The starting design was a nanobody modelled against 6-carboxy-5,6,7,8-tetrahydropterin synthase, gripping a surface of helices, strands and loops mainly through CDR3.

Target sequence: MSQIRITKQFSFETGHALFGYDGKCRNVHGHSYKLSVTVIGEPITEQGAVKLGMVIDFSDLKKIVKEEVVDVFDHATVFNKNTPHIELAKELMDRGHSVILADYQPTSENMVIDFAAKITARLPKNISLFSLRLQETESSFAEWFASDN

Starting nanobody: QVQLQESGGGLVQPGGSLRLSCAASGFTDESDWFSWVRQAPGEGREWVSGIDDDSTFKDYADSVKGRFTIARDNVKNTLYLLMDSLKSDDTAVYYCAKNHHGIMGRPLPFIRSWGQGTQVTVSS

Backbone model:
Amino acid sequence: MSQIRITKQFSFETGHALFGYDGKCRNVHGHSYKLSVTVIGEPITEQGAVKLGMVIDFSDLKKIVKEEVVDVFDHATVFNKNTPHIELAKELMDRGHSVILADYQPTSENMVIDFAAKITARLPKNISLFSLRLQETESSFAEWFASDN
Amino acid sequence: QVQLQESGGGLVQPGGSLRLSCAASGFTDESDWFSWVRQAPGEGREWVSGIDDDSTFKDYADSVKGRFTIARDNVKNTLYLLMDSLKSDDTAVYYCAKNHHGIMGRPLPFIRSWGQGTQVTVSS
Repeated sequence: MSQIRITKQFSFETGHALFGYDGKCRNVHGHSYKLSVTVIGEPITEQGAVKLGMVIDFSDLKKIVKEEVVDVFDHATVFNKNTPHIELAKELMDRGHSVILADYQPTSENMVIDFAAKITARLPKNISLFSLRLQETESSFAEWFASDN
Repeated sequence: QVQLQESGGGLVQPGGSLRLSCAASGFTDESDWFSWVRQAPGEGREWVSGIDDDSTFKDYADSVKGRFTIARDNVKNTLYLLMDSLKSDDTAVYYCAKNHHGIMGRPLPFIRSWGQGTQVTVSS
């Protein structure tokens, strides 16, 4: 039985700030993130199946990733709630901005860990998350692989 | 799937108190945050209060600050809203809501699921 990887790519615009960082990322700023989601499974072989030949329908994968990640993070700003940034987050929320309160420093590394947990929880039991790639800039990205975790 | 069932509503006089409860099944499978949201007759839904997964962060709408207290019991998978000093303006259907992790339920479109609601009526 063949194990096949399939990948769908997504984009979203998200702001953040890194409390206590000694460089420019300590300021509130944004990135155009690109997220590649790779799942692995066997193509459906049951004759008569509506999804015959697919590992997962790309529209089903799209729904999961949009609901868990893209629609939540797009045009939102992420702060670490366990830092003084919580006060700025409250001010922005009171003024009607979309704010995400993370339990972690919102680096690409921590964000991709968070995304992996959220997507994994939604996948059908016969489909596994293989990897995520979260590209922060044209030249930098963080990756999560199931084999490493 | 999280399922939410509210209870504890009723008729109360101004200045009175009520405790709303929300039973959540599947609570232990997700570390999601929860909110209370209310809808007065003929009005849109209004966010009331939110709570994170371990109760370290709680927030309240200005209209209820100092009068309402949100709490959760992760052992019983139950969310609570303790309402004191009730006013006629608090009359509404109160909904328990599951948020995405990290979001207090504002704005409301980021709420993942809703209960059926419980009626609170404050009148003399």

Numbering is sequential along each chain. In CDR3, I103 lay against target V72, while R106 and R112 formed salt bridges with target D94 and E68. From the other CDRs, W33, D52 and T56 gathered around target K81, and F57 rested on target I86, K90 and L101. All structures and binding effects here are computed, and only experiments could confirm them.

Each round altered the incumbent, the best design so far, and its substitutions were kept only if the prediction improved.

Round 1 combined H100→P and G102→Q. The histidine had touched target V72 and hydrogen-bonded to the E67 backbone; the glycine had paired backbones with target L101. Predicted affinity was lower. The variant could not be placed reliably, perhaps because both replacements restricted the loop's shape.

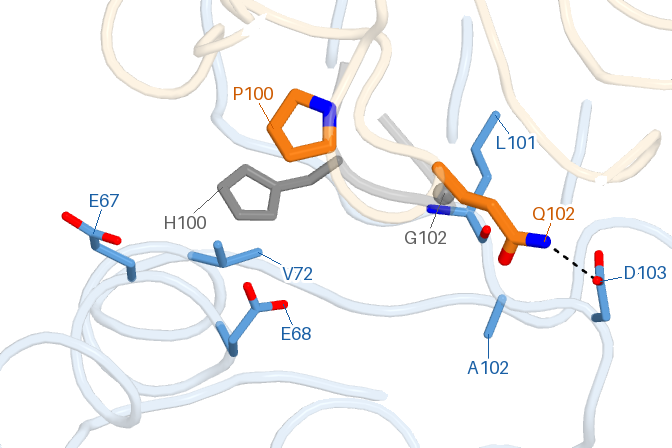
H100→P and G102→Q, with old side chains gray, new ones orange and target residues, including E67, V72 and L101, blue. Dashes in these pictures mark polar contacts in a single prediction; only those that persist from model to model count as bonds in the text.

Round 2 tried G102→M, at that same backbone pairing, with F110→H, where the phenylalanine had grazed target D71, V72 and S98. The result was a predicted loss. No dependable pose emerged; methionine may have needed more room than glycine left.

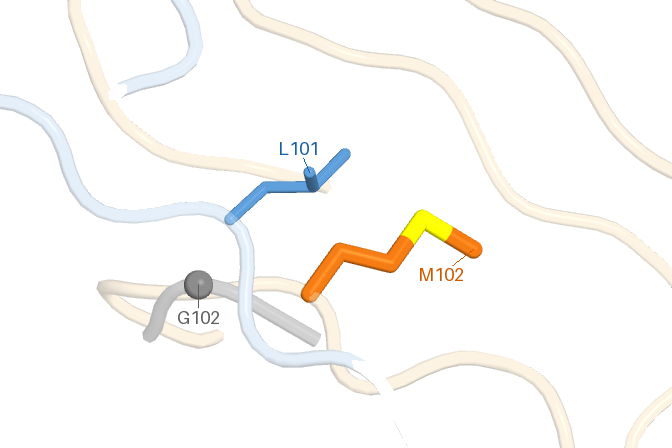
G102→M beside target L101.

In round 3, F110→R replaced that lightly engaged ring, and R112→K altered the partner of target E68. Predicted affinity fell, and the binding mode was uncertain. Lysine keeps arginine's charge but lacks its forked hydrogen-bonding tip, although either substitution could have been responsible.

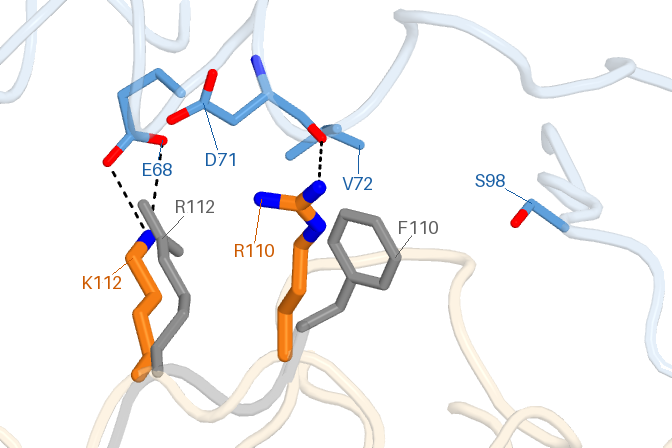
F110→R and R112→K with target E68, D71, V72 and S98.

Round 4 introduced I103→L and P107→K. The isoleucine had packed against target V72, while the proline had only brushed target S98. A predicted gain made this the incumbent. The nanobody shifted, and its L103 settled against target F73, I100 and A102, while its K107 still just skimmed S98. Framework K65 gained a salt bridge to target D94, and binder G102 lost its bond to target L101. Leucine's different branching plausibly suited the hydrophobic patch, but neither substitution was tested alone.

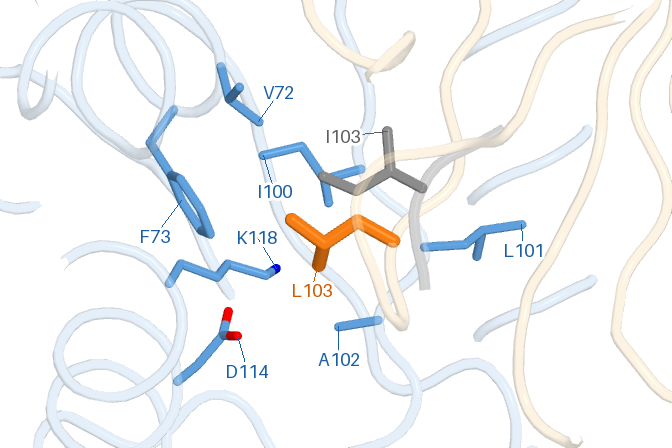
I103→L near target V72, F73, I100 and A102, with the old binder laid onto the new pose.

Round 5 applied H100→P and H101→P. In the shifted pose, binder H100 had hydrogen-bonded to target E68 and packed against E68, V72 and K118, while the backbone of binder H101 had bonded to K118. The predicted loss was large, with no trustworthy pose. Consecutive prolines may have locked the loop into an unsuitable shape.

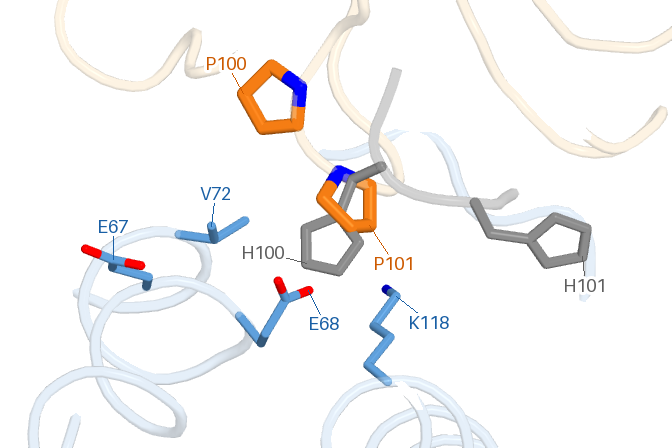
H100→P and H101→P near target E68, V72 and K118.

Round 6 paired D59→V with H101→D. Binder D59 had sat near the like-charged target D94, and H101 had held target K118 through its backbone. Predicted affinity was much lower, and the placement was unresolved. An aspartate near the target's acidic helix may have outweighed any relief of repulsion at position 59.

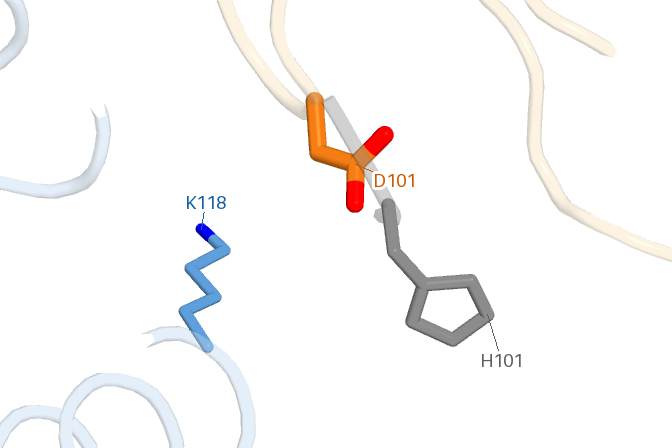
H101→D beside target K118.

Round 7 tested W33→Y and H100→Y. The tryptophan had lain against target K81 and D103, and the histidine had engaged target E68, V72 and K118. This brought a predicted loss. Binder Y33 kept only K81. Binder Y100 still packed against E68 and V72, but lost K118 and traded hydrogen bonding with E68 for the target's E67 backbone. Reduced contact at either site could explain the decline.

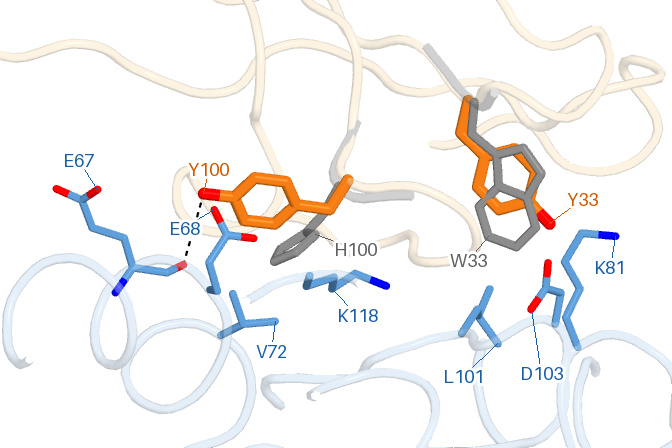
W33→Y and H100→Y among target E67, E68, V72, K81, D103 and K118.

In round 8 came H101→P, at the backbone bond to target K118, and F110→H, whose original ring now rested on target V72 and I100. Predicted affinity dropped sharply, leaving no reliable pose. Proline constrains the backbone and histidine is more polar than phenylalanine, so both contacts may have suffered.

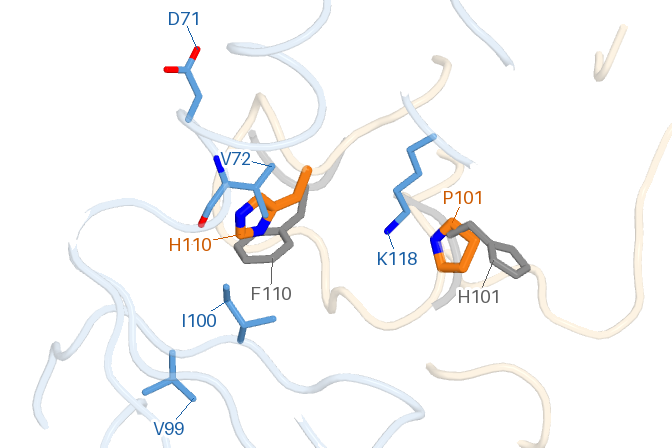
H101→P and F110→H near target V72, I100 and K118, with the variant laid onto the earlier pose.

Round 9 made L103→S and R106→F. The leucine had occupied the patch around target F73; the arginine had salt-bridged to target D94 while packing against M93 and bonding to its backbone. A large predicted loss followed. No pose was convincing, but serine presumably covered the patch poorly, and phenylalanine cannot form a salt bridge.

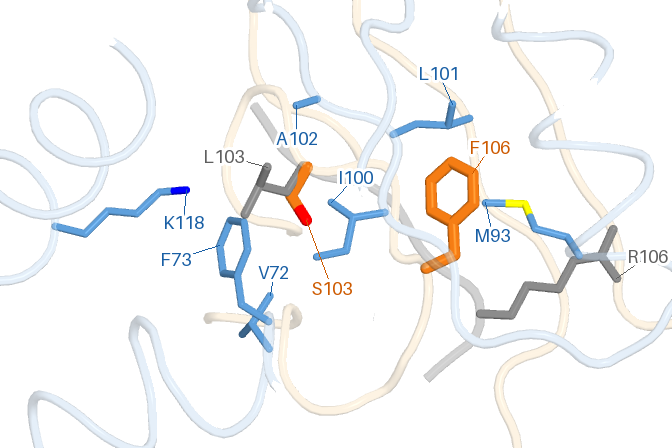
L103→S and R106→F near target F73, M93 and I100, with the variant laid onto the earlier pose.

Round 10 used R106→Y and R112→F, replacing the arginines paired with target D94 and E68. Predicted affinity was far lower. The complex could not be modelled with confidence, possibly because neutral rings left those acids without their complementary charges.

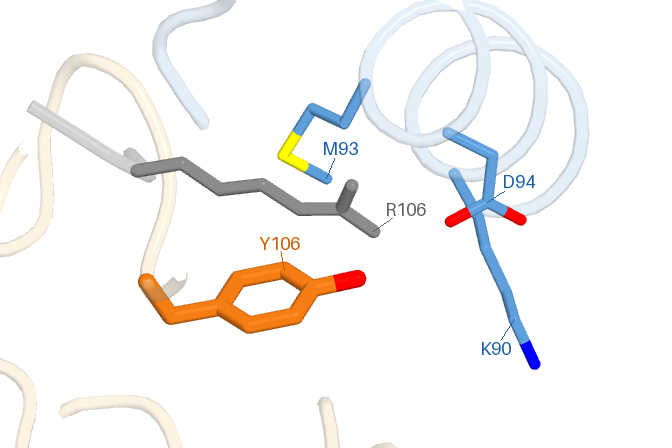
R106→Y with target K90, M93 and D94.

Round 11 brought F57→S and L103→K. The phenylalanine had covered target I86 and L101, and the leucine target F73, I100 and A102. The variant showed a steep predicted loss and no clear placement. Removing a ring and putting charge at a hydrophobic site probably undermined nonpolar packing.

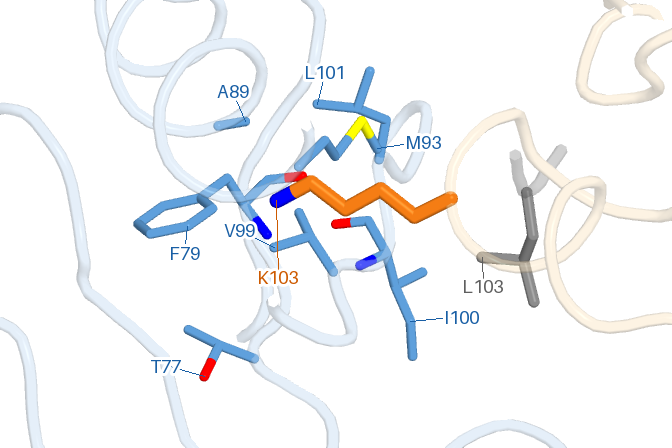
L103→K near target F79, M93, V99 and L101, with the variant laid onto the earlier pose.

Round 12 combined H100→I and K107→R. The histidine had hydrogen-bonded to target E68 and packed against E68, V72 and K118; the lysine had hardly reached target S98. Predicted affinity was higher, and both substitutions entered the incumbent. Binder I100 packed against E68 and K118 without hydrogen bonding, while binder R107 lay on S98 and bonded to the backbones of target D71 and V72. Arginine's reach toward backbone carbonyls may have helped, though its share cannot be separated from isoleucine's.

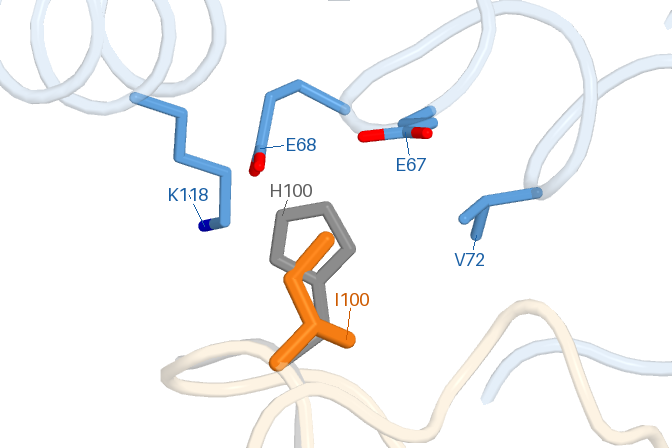
H100→I with target E67, E68, V72 and K118.

Round 13 tried G102→Y and F110→H. The glycine now paired backbones with target D103, and the phenylalanine still covered target V72 and I100. There was a large predicted loss. With the pose uncertain, crowding by tyrosine and weaker packing by histidine remain only possibilities.

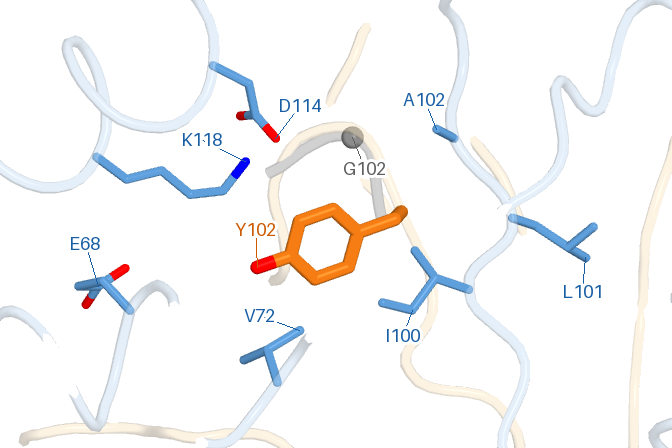
G102→Y near target V72, L101, A102, D114 and K118.

In round 14, D52→N altered the salt-bridge partner of target K81, and G102→Q the backbone partner of target D103. Predicted affinity fell steeply, and no credible pose was found. Asparagine lacks the charge that complemented K81, and glutamine may have distorted the loop.

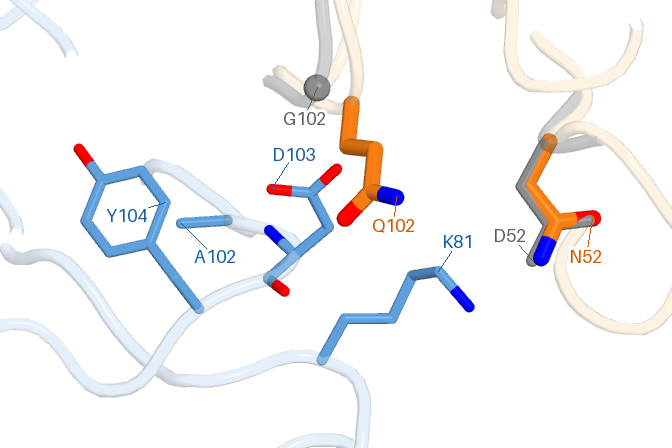
D52→N and G102→Q near target K81 and D103, with the variant laid onto the earlier pose.

Round 15 joined G102→Q with F110→H, revisiting the backbone bond to target D103 and the packing against target V72 and I100. The predicted loss was again large. Binder Q102 merely brushed target I100, L101 and D103, and binder H110 made no lasting contact. Binder H101 packed against target K118 but lost its backbone bond there, and binder I100 lost touch with K118, suggesting that the disturbance spread along CDR3.

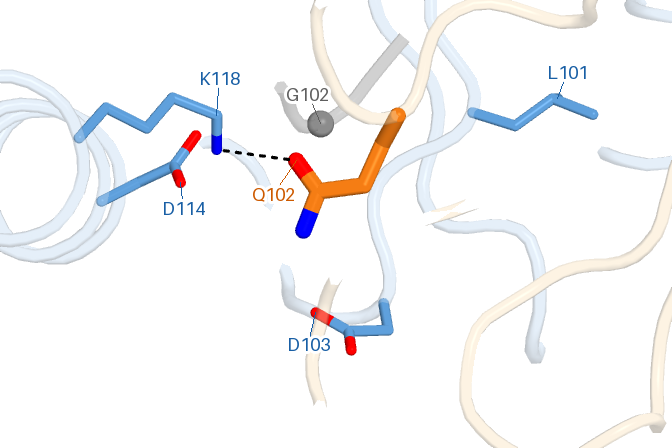
G102→Q near target L101, D103 and K118, with the old binder laid onto the new pose.

Round 16 tested F34→M and G105→T. The phenylalanine had made no consistent target contact, and the glycine had grazed target V99. Predicted affinity was much lower. Binder T105 gained a hydrogen bond to the V99 backbone and M34 stayed out of contact, but binder W33, I100 and P109 lost packing against target D103, E68 and D71, respectively. The local contacts do not explain this; either substitution may have reshaped the loops.

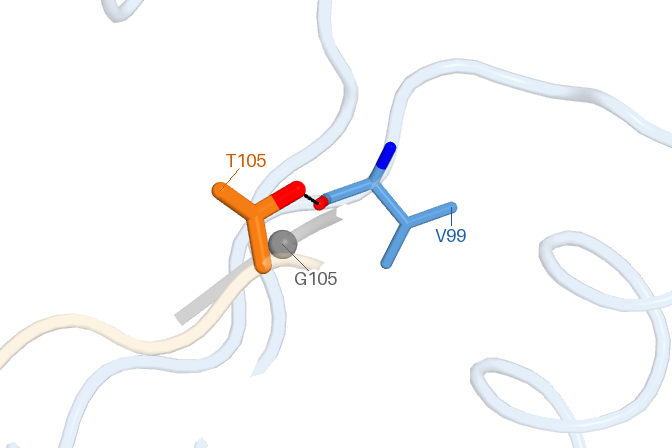
G105→T beside target V99.

The best design came from round 12 and carried H100→I, I103→L and P107→R, the last by way of lysine. Its predicted affinity was far higher than the starting design's, and its interface was modelled with moderate confidence.

Final nanobody: QVQLQESGGGLVQPGGSLRLSCAASGFTDESDWFSWVRQAPGEGREWVSGIDDDSTFKDYADSVKGRFTIARDNVKNTLYLLMDSLKSDDTAVYYCAKNIHGLMGRRLPFIRSWGQGTQVTVSS

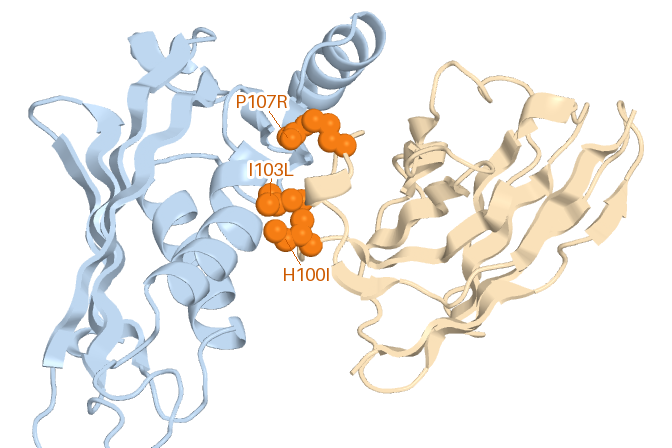
The final complex, with the target pale blue, the binder pale orange and the side chains changed from the start as orange spheres.

Against this target, the predictions favor hydrophobic packing supported by complementary charges. The packing came from leucine at binder position 103 against target F73, I100 and A102, phenylalanines at 57 and 110, tryptophan at 33 and isoleucine at 100. The preferred charges were aspartate at 52 for target K81, lysine at 65 and arginine at 106 for target D94, and arginine at 112 for target E68. Arginine at 107 suited the target backbone at D71 and V72, while the CDR3 backbone at 101, 102 and 104 bonded to target K118, D103 and L101.

The predictions also favor keeping glycine at binder position 102, and perhaps 105, and avoiding proline at 100 or 101, polar replacements at 57, 103 or 110, and neutral replacements at 52, 106 or 112. Because substitutions always came in pairs, each single-position preference remains an inference.